The starting design is a 64-residue minibinder that lays two helices against a DUF669 domain-containing protein from the PVC group of bacteria. All structures and binding outcomes here are computed, and none has been measured in an experiment.

The target sequence, possibly one domain of the protein: MTEKNTEAFGWDDPIEKGAEFMLLPEGTATFEVLKIERARKEMGKLGTCNVALLSLLVTSDETGESATFVENLPLHRKTQFKLFQFFSSIGMRQHGNDEPFVPNWGKVVGTTGACKIGIREWKGKDGEPHKSNEVVKYLDPPTEADVQNLSF

The starting design: DDETFALYQIYYKLALGVIRRYKKRGSLTEEDKEILKIYLELSKEVDKIWAEILRKEFGLDPNQ

Modelled complex:
């Protein structure tokens, strides 16, 4: 049995500011998938369903600053469009093929993509305002047409 | 194969950076253009890899 704890550090290791404390501005960003976990959770009106829990390192195109997002992607027919966007964004489905596909969950960690991010405001029970980042949508990789419109 | 996908991811990230700089500057260097070209070549190769994997996983043609 082998366990590996790369998240812990020693007394002599430098302490870093960490990406999780940044609130990034709305706009386009680049993300890297750090972790994916499988869960089964109550998802409000969707009911209890399987959920992919994504940890994303997100870097703002505008500022170059990074933060870690945790994104829930329910495996539910009403929200599967976001899963489709996600896999398209990381290049793990055939470009231009809108047929259903079976995802390869085992190769998701370490992939990169582009997304649009926003800031969500919400209030707790006590009425205090809270702000957090969210992924608004995952963006497709640039196509040949997209590149041609830029390069020339 | 895994090497092609790894290279794709590297050039995809570089390509996103090129596009970001273009939107701010309105121009591309020769190096930028080369990055975009390689990205496109790798994107086509990766599309073929995913199509092949889909065929294998569905058992449509094990020799493809």

On the binder's first helix, F5, Y8, Q9 and Y12 cover the target's S89 to M92 and T111 to G113, while D2 and R20 form salt bridges with target K107 and D61. On the second helix, L36, Y39 and L40 meet the target's P142 to V147 stretch, and D47 and W50 lie along its G91 to H95 loop. Each trial is compared with the parent sequence, meaning the best design so far.

Trial 1. Does the R20->K variant show enhanced predicted affinity over the parent sequence?

Prediction: No, diminished. Lysine, on the first helix, keeps arginine's contact and salt bridge with target D61. Arginine's broader charged group may suit the aspartate better, but the contacts themselves do not explain the decline. R20 stays.

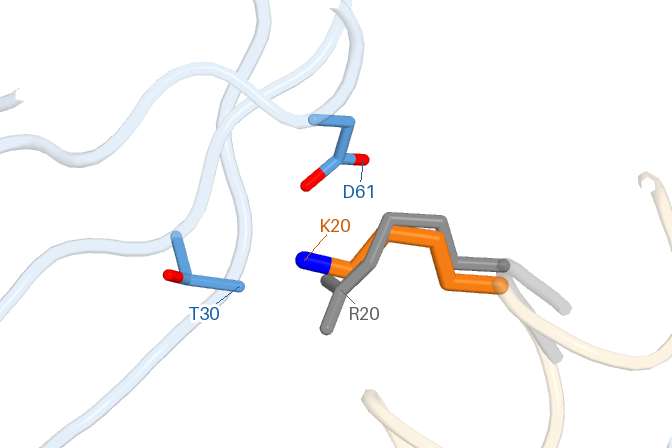
R20->K beside target T30 and D61, with the old side chain in gray, the new one in orange and target residues in blue. Each close-up shows one of several predicted models, with close polar atoms joined by dashes; the text counts only contacts that most of the models share.

Trial 2. Would swapping the parent sequence for the K33->Q variant improve our hit against the target?

Prediction: No, it is a lateral change. K33, on the second helix, only grazes target F152, and glutamine finds no lasting partner. The charge seems to matter little this far out, and the edit is dropped.

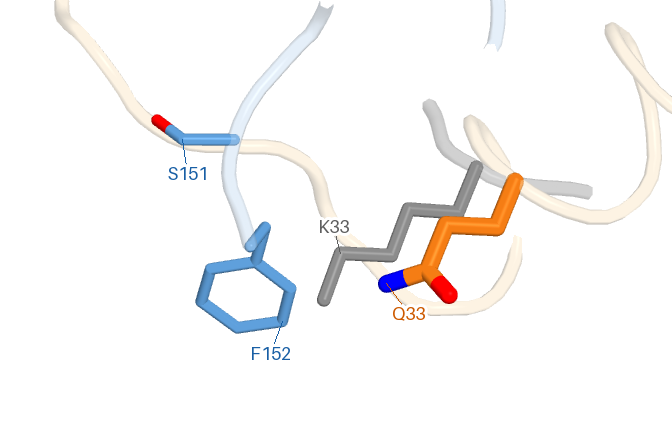
K33->Q near target S151 and F152.

Trial 3. We need a binder at least as good as the parent sequence. Does the V46->F variant clear that bar?

Prediction: No, it falls short. Both side chains merely brush target G91 from the second helix. Nearby, binder Y12 gains contact with target S89 and I90, and binder W50 moves its backbone hydrogen bond from target G91 to M92. The bulky ring may disturb its neighbours while adding little itself. V46 stays.

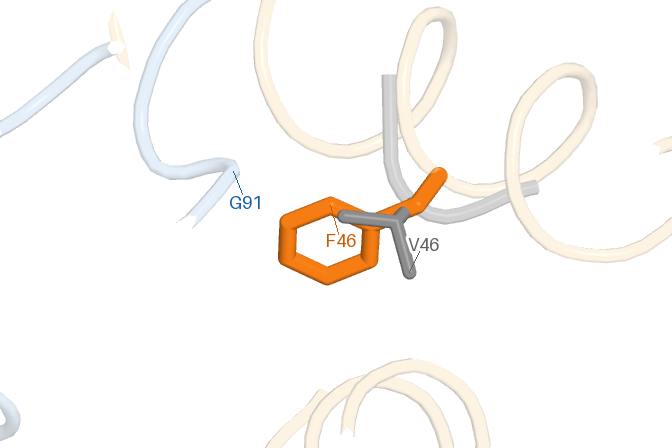
V46->F next to target G91.

Trial 4. Would R20->K + L40->I leave the binder holding the target any differently from the parent sequence?

Prediction: No, essentially no differently. K20 keeps the salt bridge to target D61, and I40 rests against target E144 and V147 as leucine does. Since R20->K alone fares worse, isoleucine may offset a small cost, though the unchanged contacts do not show how. Neither edit is kept.

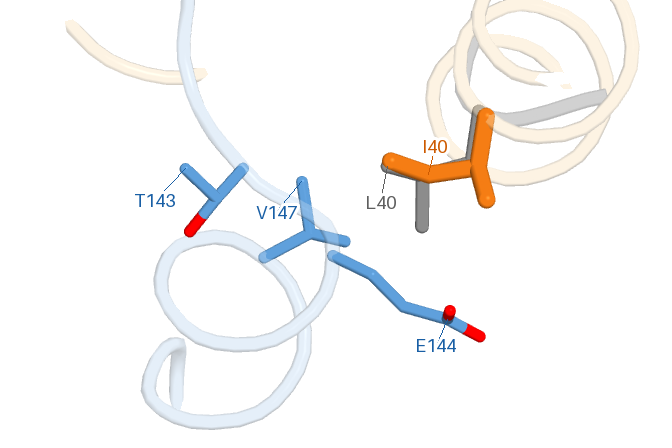
L40->I beside target T143, E144 and V147.

Trial 5. If I19->F were adopted, would it be worth keeping for binding purposes?

Prediction: Not especially; computed binding barely changes. I19, on the first helix, touches target P142 and L150. Phenylalanine also reaches D146 and V147, and binder D47 gains a hydrogen bond to target H95. The patch accepts a larger hydrophobic group without rewarding it, so I19 remains.

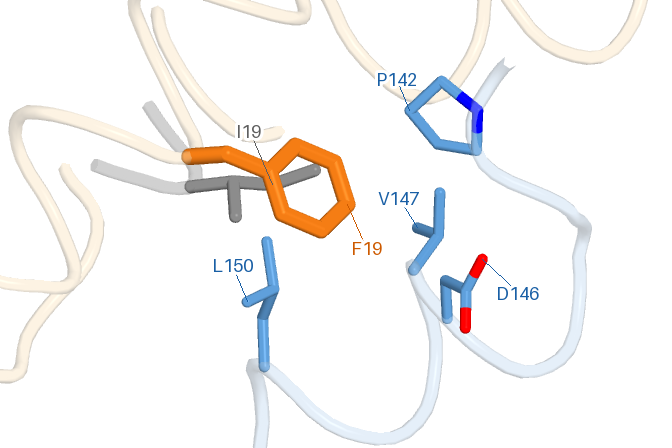
I19->F among target P142, D146, V147 and L150.

Trial 6. Does the L16->E + L40->F variant show enhanced predicted affinity over the parent sequence?

Prediction: No, greatly diminished. In the parent, L16 sits against target A114 and P142, and L40 against target E144 and V147. The variant has no reliable placement, so its contacts cannot be read. A carboxylate on a nonpolar patch or a crowding ring could be responsible, but neither edit is isolated. Both are discarded.

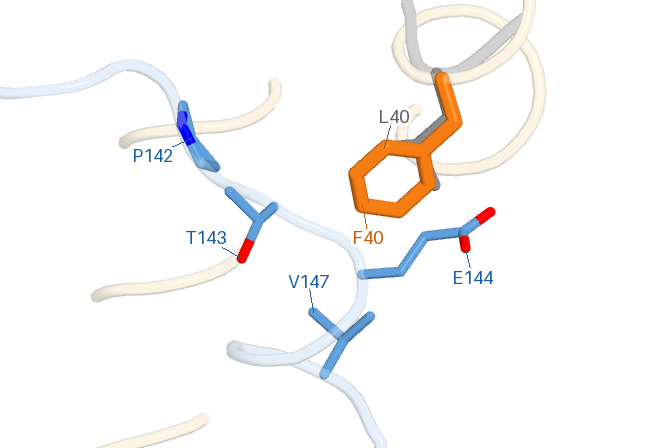
L40->F with target P142, T143, E144 and V147.

Trial 7. Would swapping the parent sequence for the K24->V variant improve our hit against the target?

Prediction: No, it is a sideways move. K24, on the first helix, lies at the fringe of the target's acidic D61 and E62, and valine loses even that faint contact. The opposite charges apparently contribute little here. The parent is unchanged.

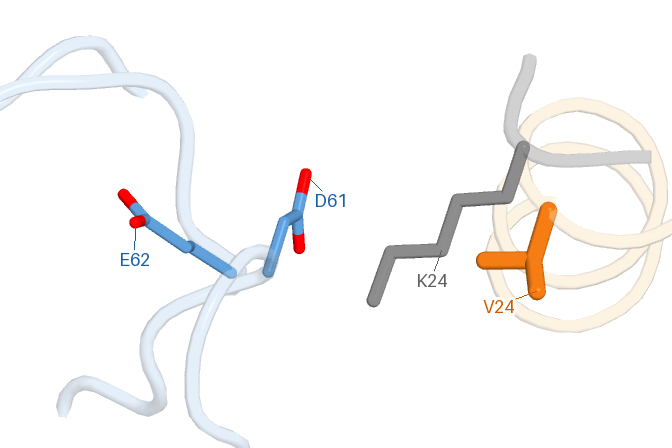
K24->V near target D61 and E62.

Trial 8. We need to equal or beat the parent sequence. Does the L40->N + W50->E variant clear that bar?

Prediction: No, it falls far short. In the parent, L40 covers target E144 and V147, while W50 lies over target G91, M92 and R93 and hydrogen-bonds to the G91 backbone. The variant cannot be placed with confidence. Making both sites polar probably strips the second helix of hydrophobic support, but the blame cannot be divided. Neither edit survives.

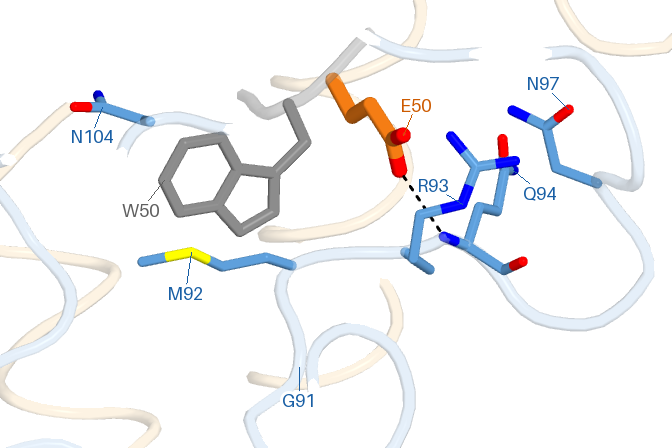
W50->E with target G91 to Q94, N97 and N104.

Trial 9. Would L54->R + K56->R leave the binder holding the target any differently from the parent sequence?

Prediction: Yes, more strongly. Neither original residue, late in the second helix, engages the target consistently. R54 now lies against target E99 and forms a salt bridge with it, while R56 remains unengaged. Elsewhere, binder Y12 gains target I90, binder L16 gains target G113, and binder K44 loses its salt bridge to target E144. Position 54 is the likelier source of the gain, though the edits arrive together. Both enter the parent sequence.

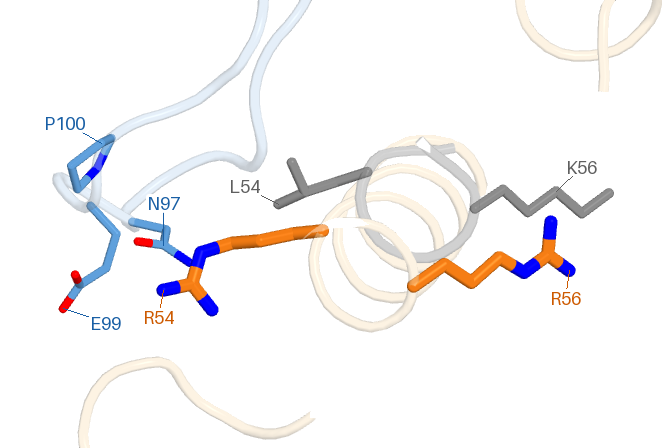
L54->R + K56->R with target N97, E99 and P100.

Trial 10. If R54->F were adopted, would it be worth keeping for binding purposes?

Prediction: Not especially; modelled binding hardly moves. Phenylalanine still touches target E99 but cannot form the salt bridge. Binder K44 pairs with target E144 again, and binder L16 leaves target G113. Reaching E99 may matter more than matching its charge, or the restored bridge may compensate. R54 stays.

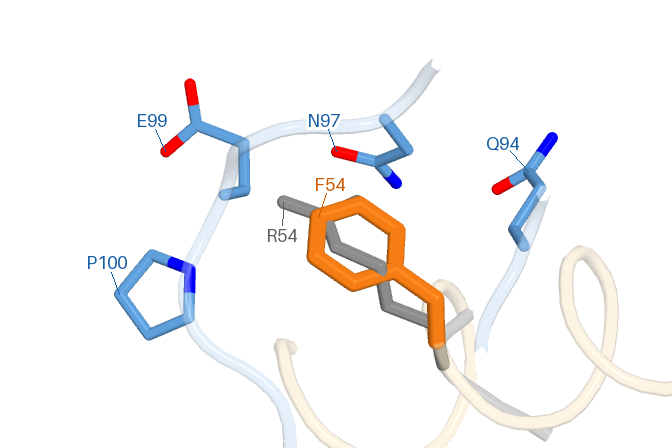
R54->F with target Q94, N97, E99 and P100.

Trial 11. Does the Q9->R variant show enhanced predicted affinity over the parent sequence?

Prediction: No, sharply diminished. From the first helix, Q9 hydrogen-bonds to the backbone of target I90 and T112 and rests against T111. Arginine trades all this for a contact with target G110. The binder shifts, and its Y12, L16 and D47 lose contact with target I90, G113 and Q94, respectively. A compact amide can both donate and accept hydrogen bonds, and the longer, charged arginine seems unable to take its place. Q9 stays.

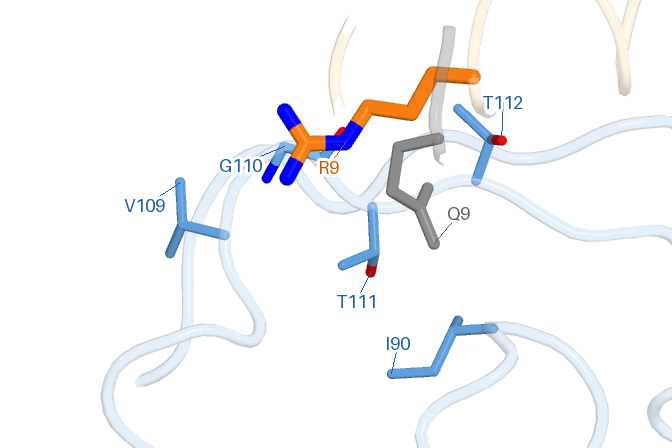
Q9->R with target I90 and V109 to T112.

Trial 12. Would swapping the parent sequence for the Q9->H variant improve our hit against the target?

Prediction: No, it is a setback. Histidine touches target I90, T111 and T112 and hydrogen-bonds to T112, but lacks glutamine's bond to the I90 backbone. Binder W50 gains target N104 and K107, while binder D47 loses its bond to the target H95 backbone, and binder Y12 and L16 lose target I90 and G113. Both replacements for Q9 give up the I90 bond, suggesting that linking I90 and T112 is what counts. Q9 is retained.

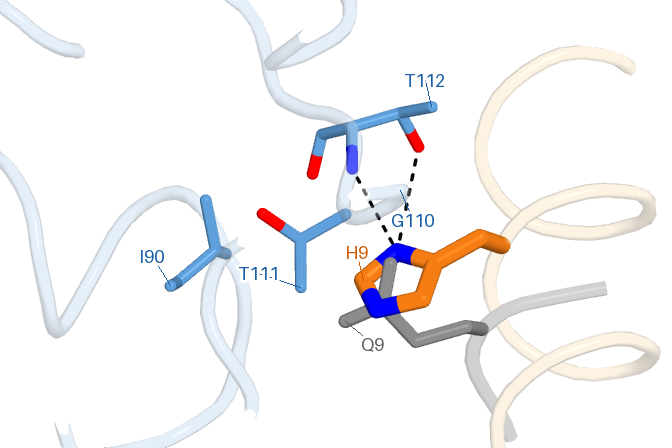
Q9->H with target I90, G110, T111 and T112.

Trial 13. We need a binder no weaker than the parent sequence. Does the Y8->W variant clear that bar?

Prediction: Yes, and surpasses it. Y8, on the first helix, touches only target G91, whereas tryptophan spans I90, G91 and P141. Binder F5 and Q9 gain packing against target G91 and T112, although binder Y12 and L16 lose target I90 and G113. The wider ring probably covers this nonpolar surface more fully. W8 joins the parent sequence.

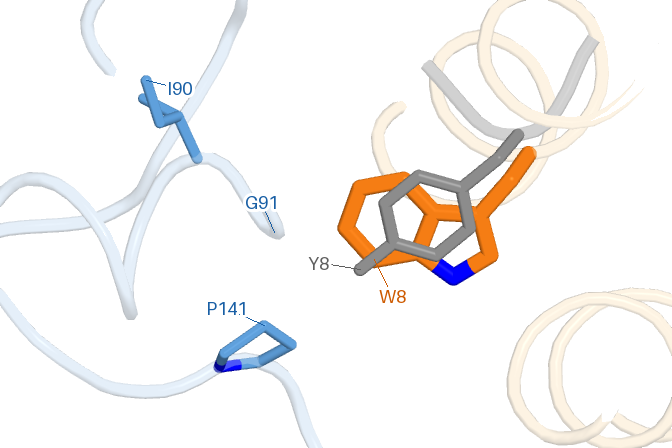
Y8->W against target I90, G91 and P141.

Trial 14. Would V46->Q leave the binder holding the target any differently from the parent sequence?

Prediction: No, much the same. Glutamine gives up valine's slight contact with target G91. Binder D2 settles against target K107, while binder F5 and L28 lose target G91 and F152. Position 46 appears peripheral, accepting a flexible polar chain more readily than the earlier rigid ring. V46 remains.

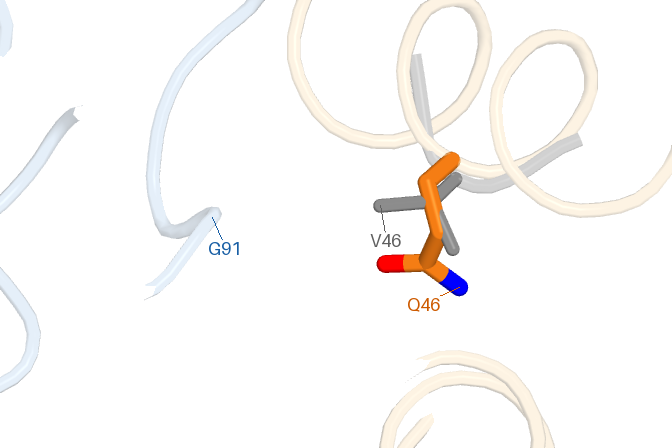
V46->Q near target G91.

Trial 15. If L16->K were adopted, would it be worth keeping for binding purposes?

Prediction: Not especially; expected binding stays level. Lysine leaves target A114 and P142, touches T30, and hydrogen-bonds to T112 and the G113 backbone. Binder Q9 loses packing against target T112, and binder L28 leaves target F152. The polar bonds seem to repay the lost hydrophobic contact, so charge as such is tolerated at this site. L16 stays.

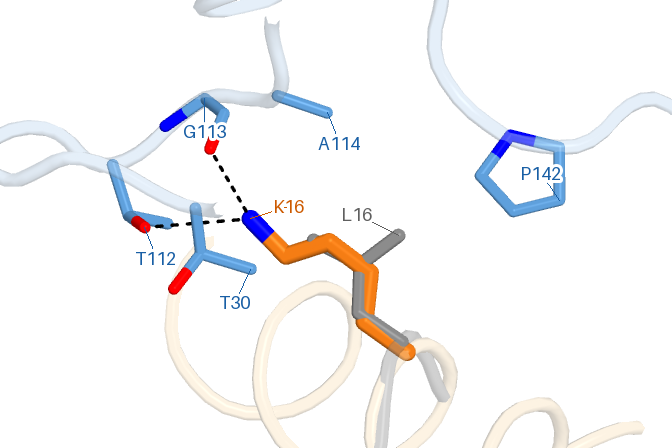
L16->K with target T30, T112, G113, A114 and P142.

Trial 16. Does the W50->L variant show enhanced predicted affinity over the parent sequence?

Prediction: No, comparable. Leucine lies against target M92, R93 and Q94, as tryptophan does in this parent, but cannot hydrogen-bond to the G91 backbone. Binder D47 also loses packing against target H95. Hydrophobic cover appears sufficient here, which fits the poor showing of the W50->E pair without proving its cause. W50 stays.

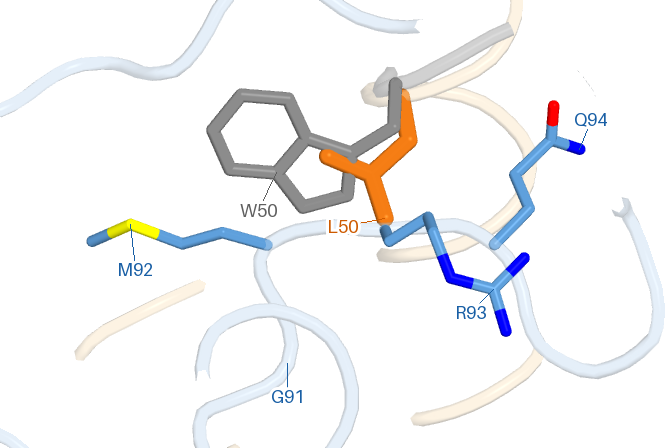
W50->L along target G91, M92, R93 and Q94.

Trial 17. Would swapping the parent sequence for the E57->Y variant improve our hit against the target?

Prediction: Yes, it is an improvement. E57, late in the second helix, only skims target V102, while tyrosine rests properly against it. Binder D47 loses packing against target H95. An aromatic ring is probably a better neighbour for valine than a carboxylate, which prefers water. Y57 is carried forward.

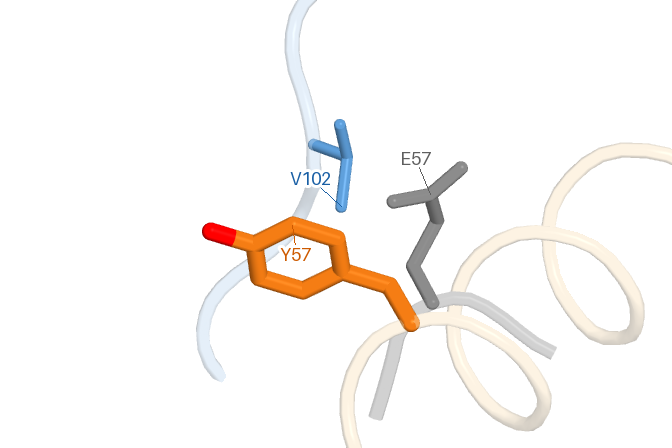
E57->Y beside target V102.

Trial 18. We need a binder at least as good as the parent sequence. Does the Y39->F variant clear that bar?

Prediction: Yes, it matches it. Removing the hydroxyl from this second-helix residue removes its hydrogen bond to the target P142 backbone, but the ring still rests on the proline. That bond appears dispensable. With nothing gained, Y39 stays.

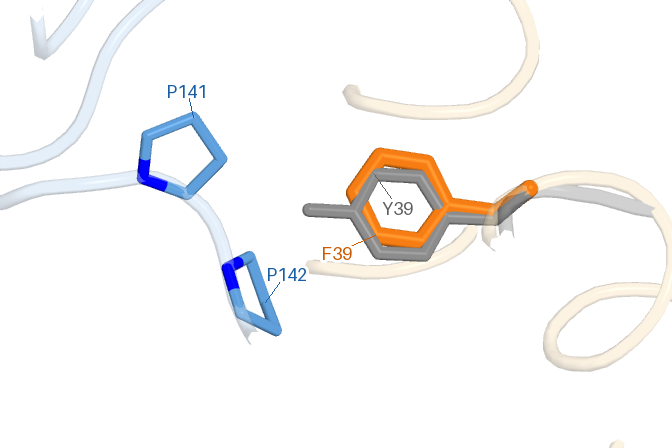
Y39->F beside target P141 and P142.

The best design overall carries Y8->W + L54->R + K56->R + E57->Y. It is predicted to bind far better than the starting design, with a confidently modelled interface.

The final sequence: DDETFALWQIYYKLALGVIRRYKKRGSLTEEDKEILKIYLELSKEVDKIWAEIRRRYFGLDPNQ

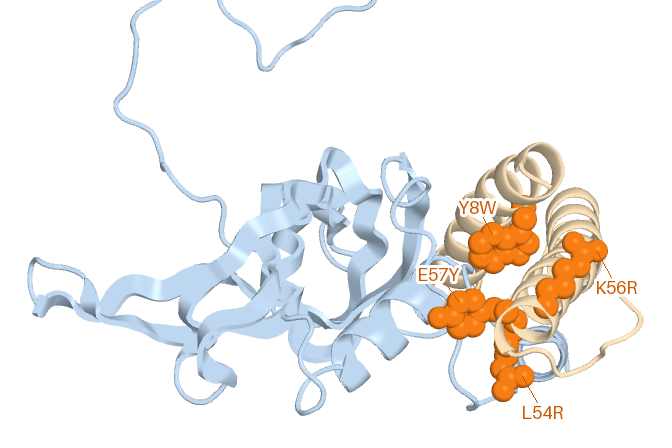
The whole final complex, with the target in pale blue, the binder in pale orange and side chains that differ from the start as orange spheres.

For this target, the predictions favor glutamine at binder position 9, linking the backbone of target I90 and T112, and a broad aromatic at 8, covering target I90, G91 and P141. Binder F5, Y12 and D47 also sit in the interface, though no trial edits them. On the second helix, the predictions favor a side chain at 54 that reaches target E99, whether arginine or phenylalanine, and tyrosine at 57 against target V102. Arginine is the safer partner at 20 for target D61.

Hydrophobic side chains appear to suit binder positions 19, 39, 40 and 50, with some freedom of shape. Position 16 takes leucine or lysine, and 24 and 33 seem to contribute little. The predictions argue against arginine or histidine at 9, phenylalanine at 46, and the pairs L16->E + L40->F and L40->N + W50->E. Extra contacts alone do not ensure better modelled binding: the favored edits extend the interface while leaving the hydrogen bonds of binder Q9 in place.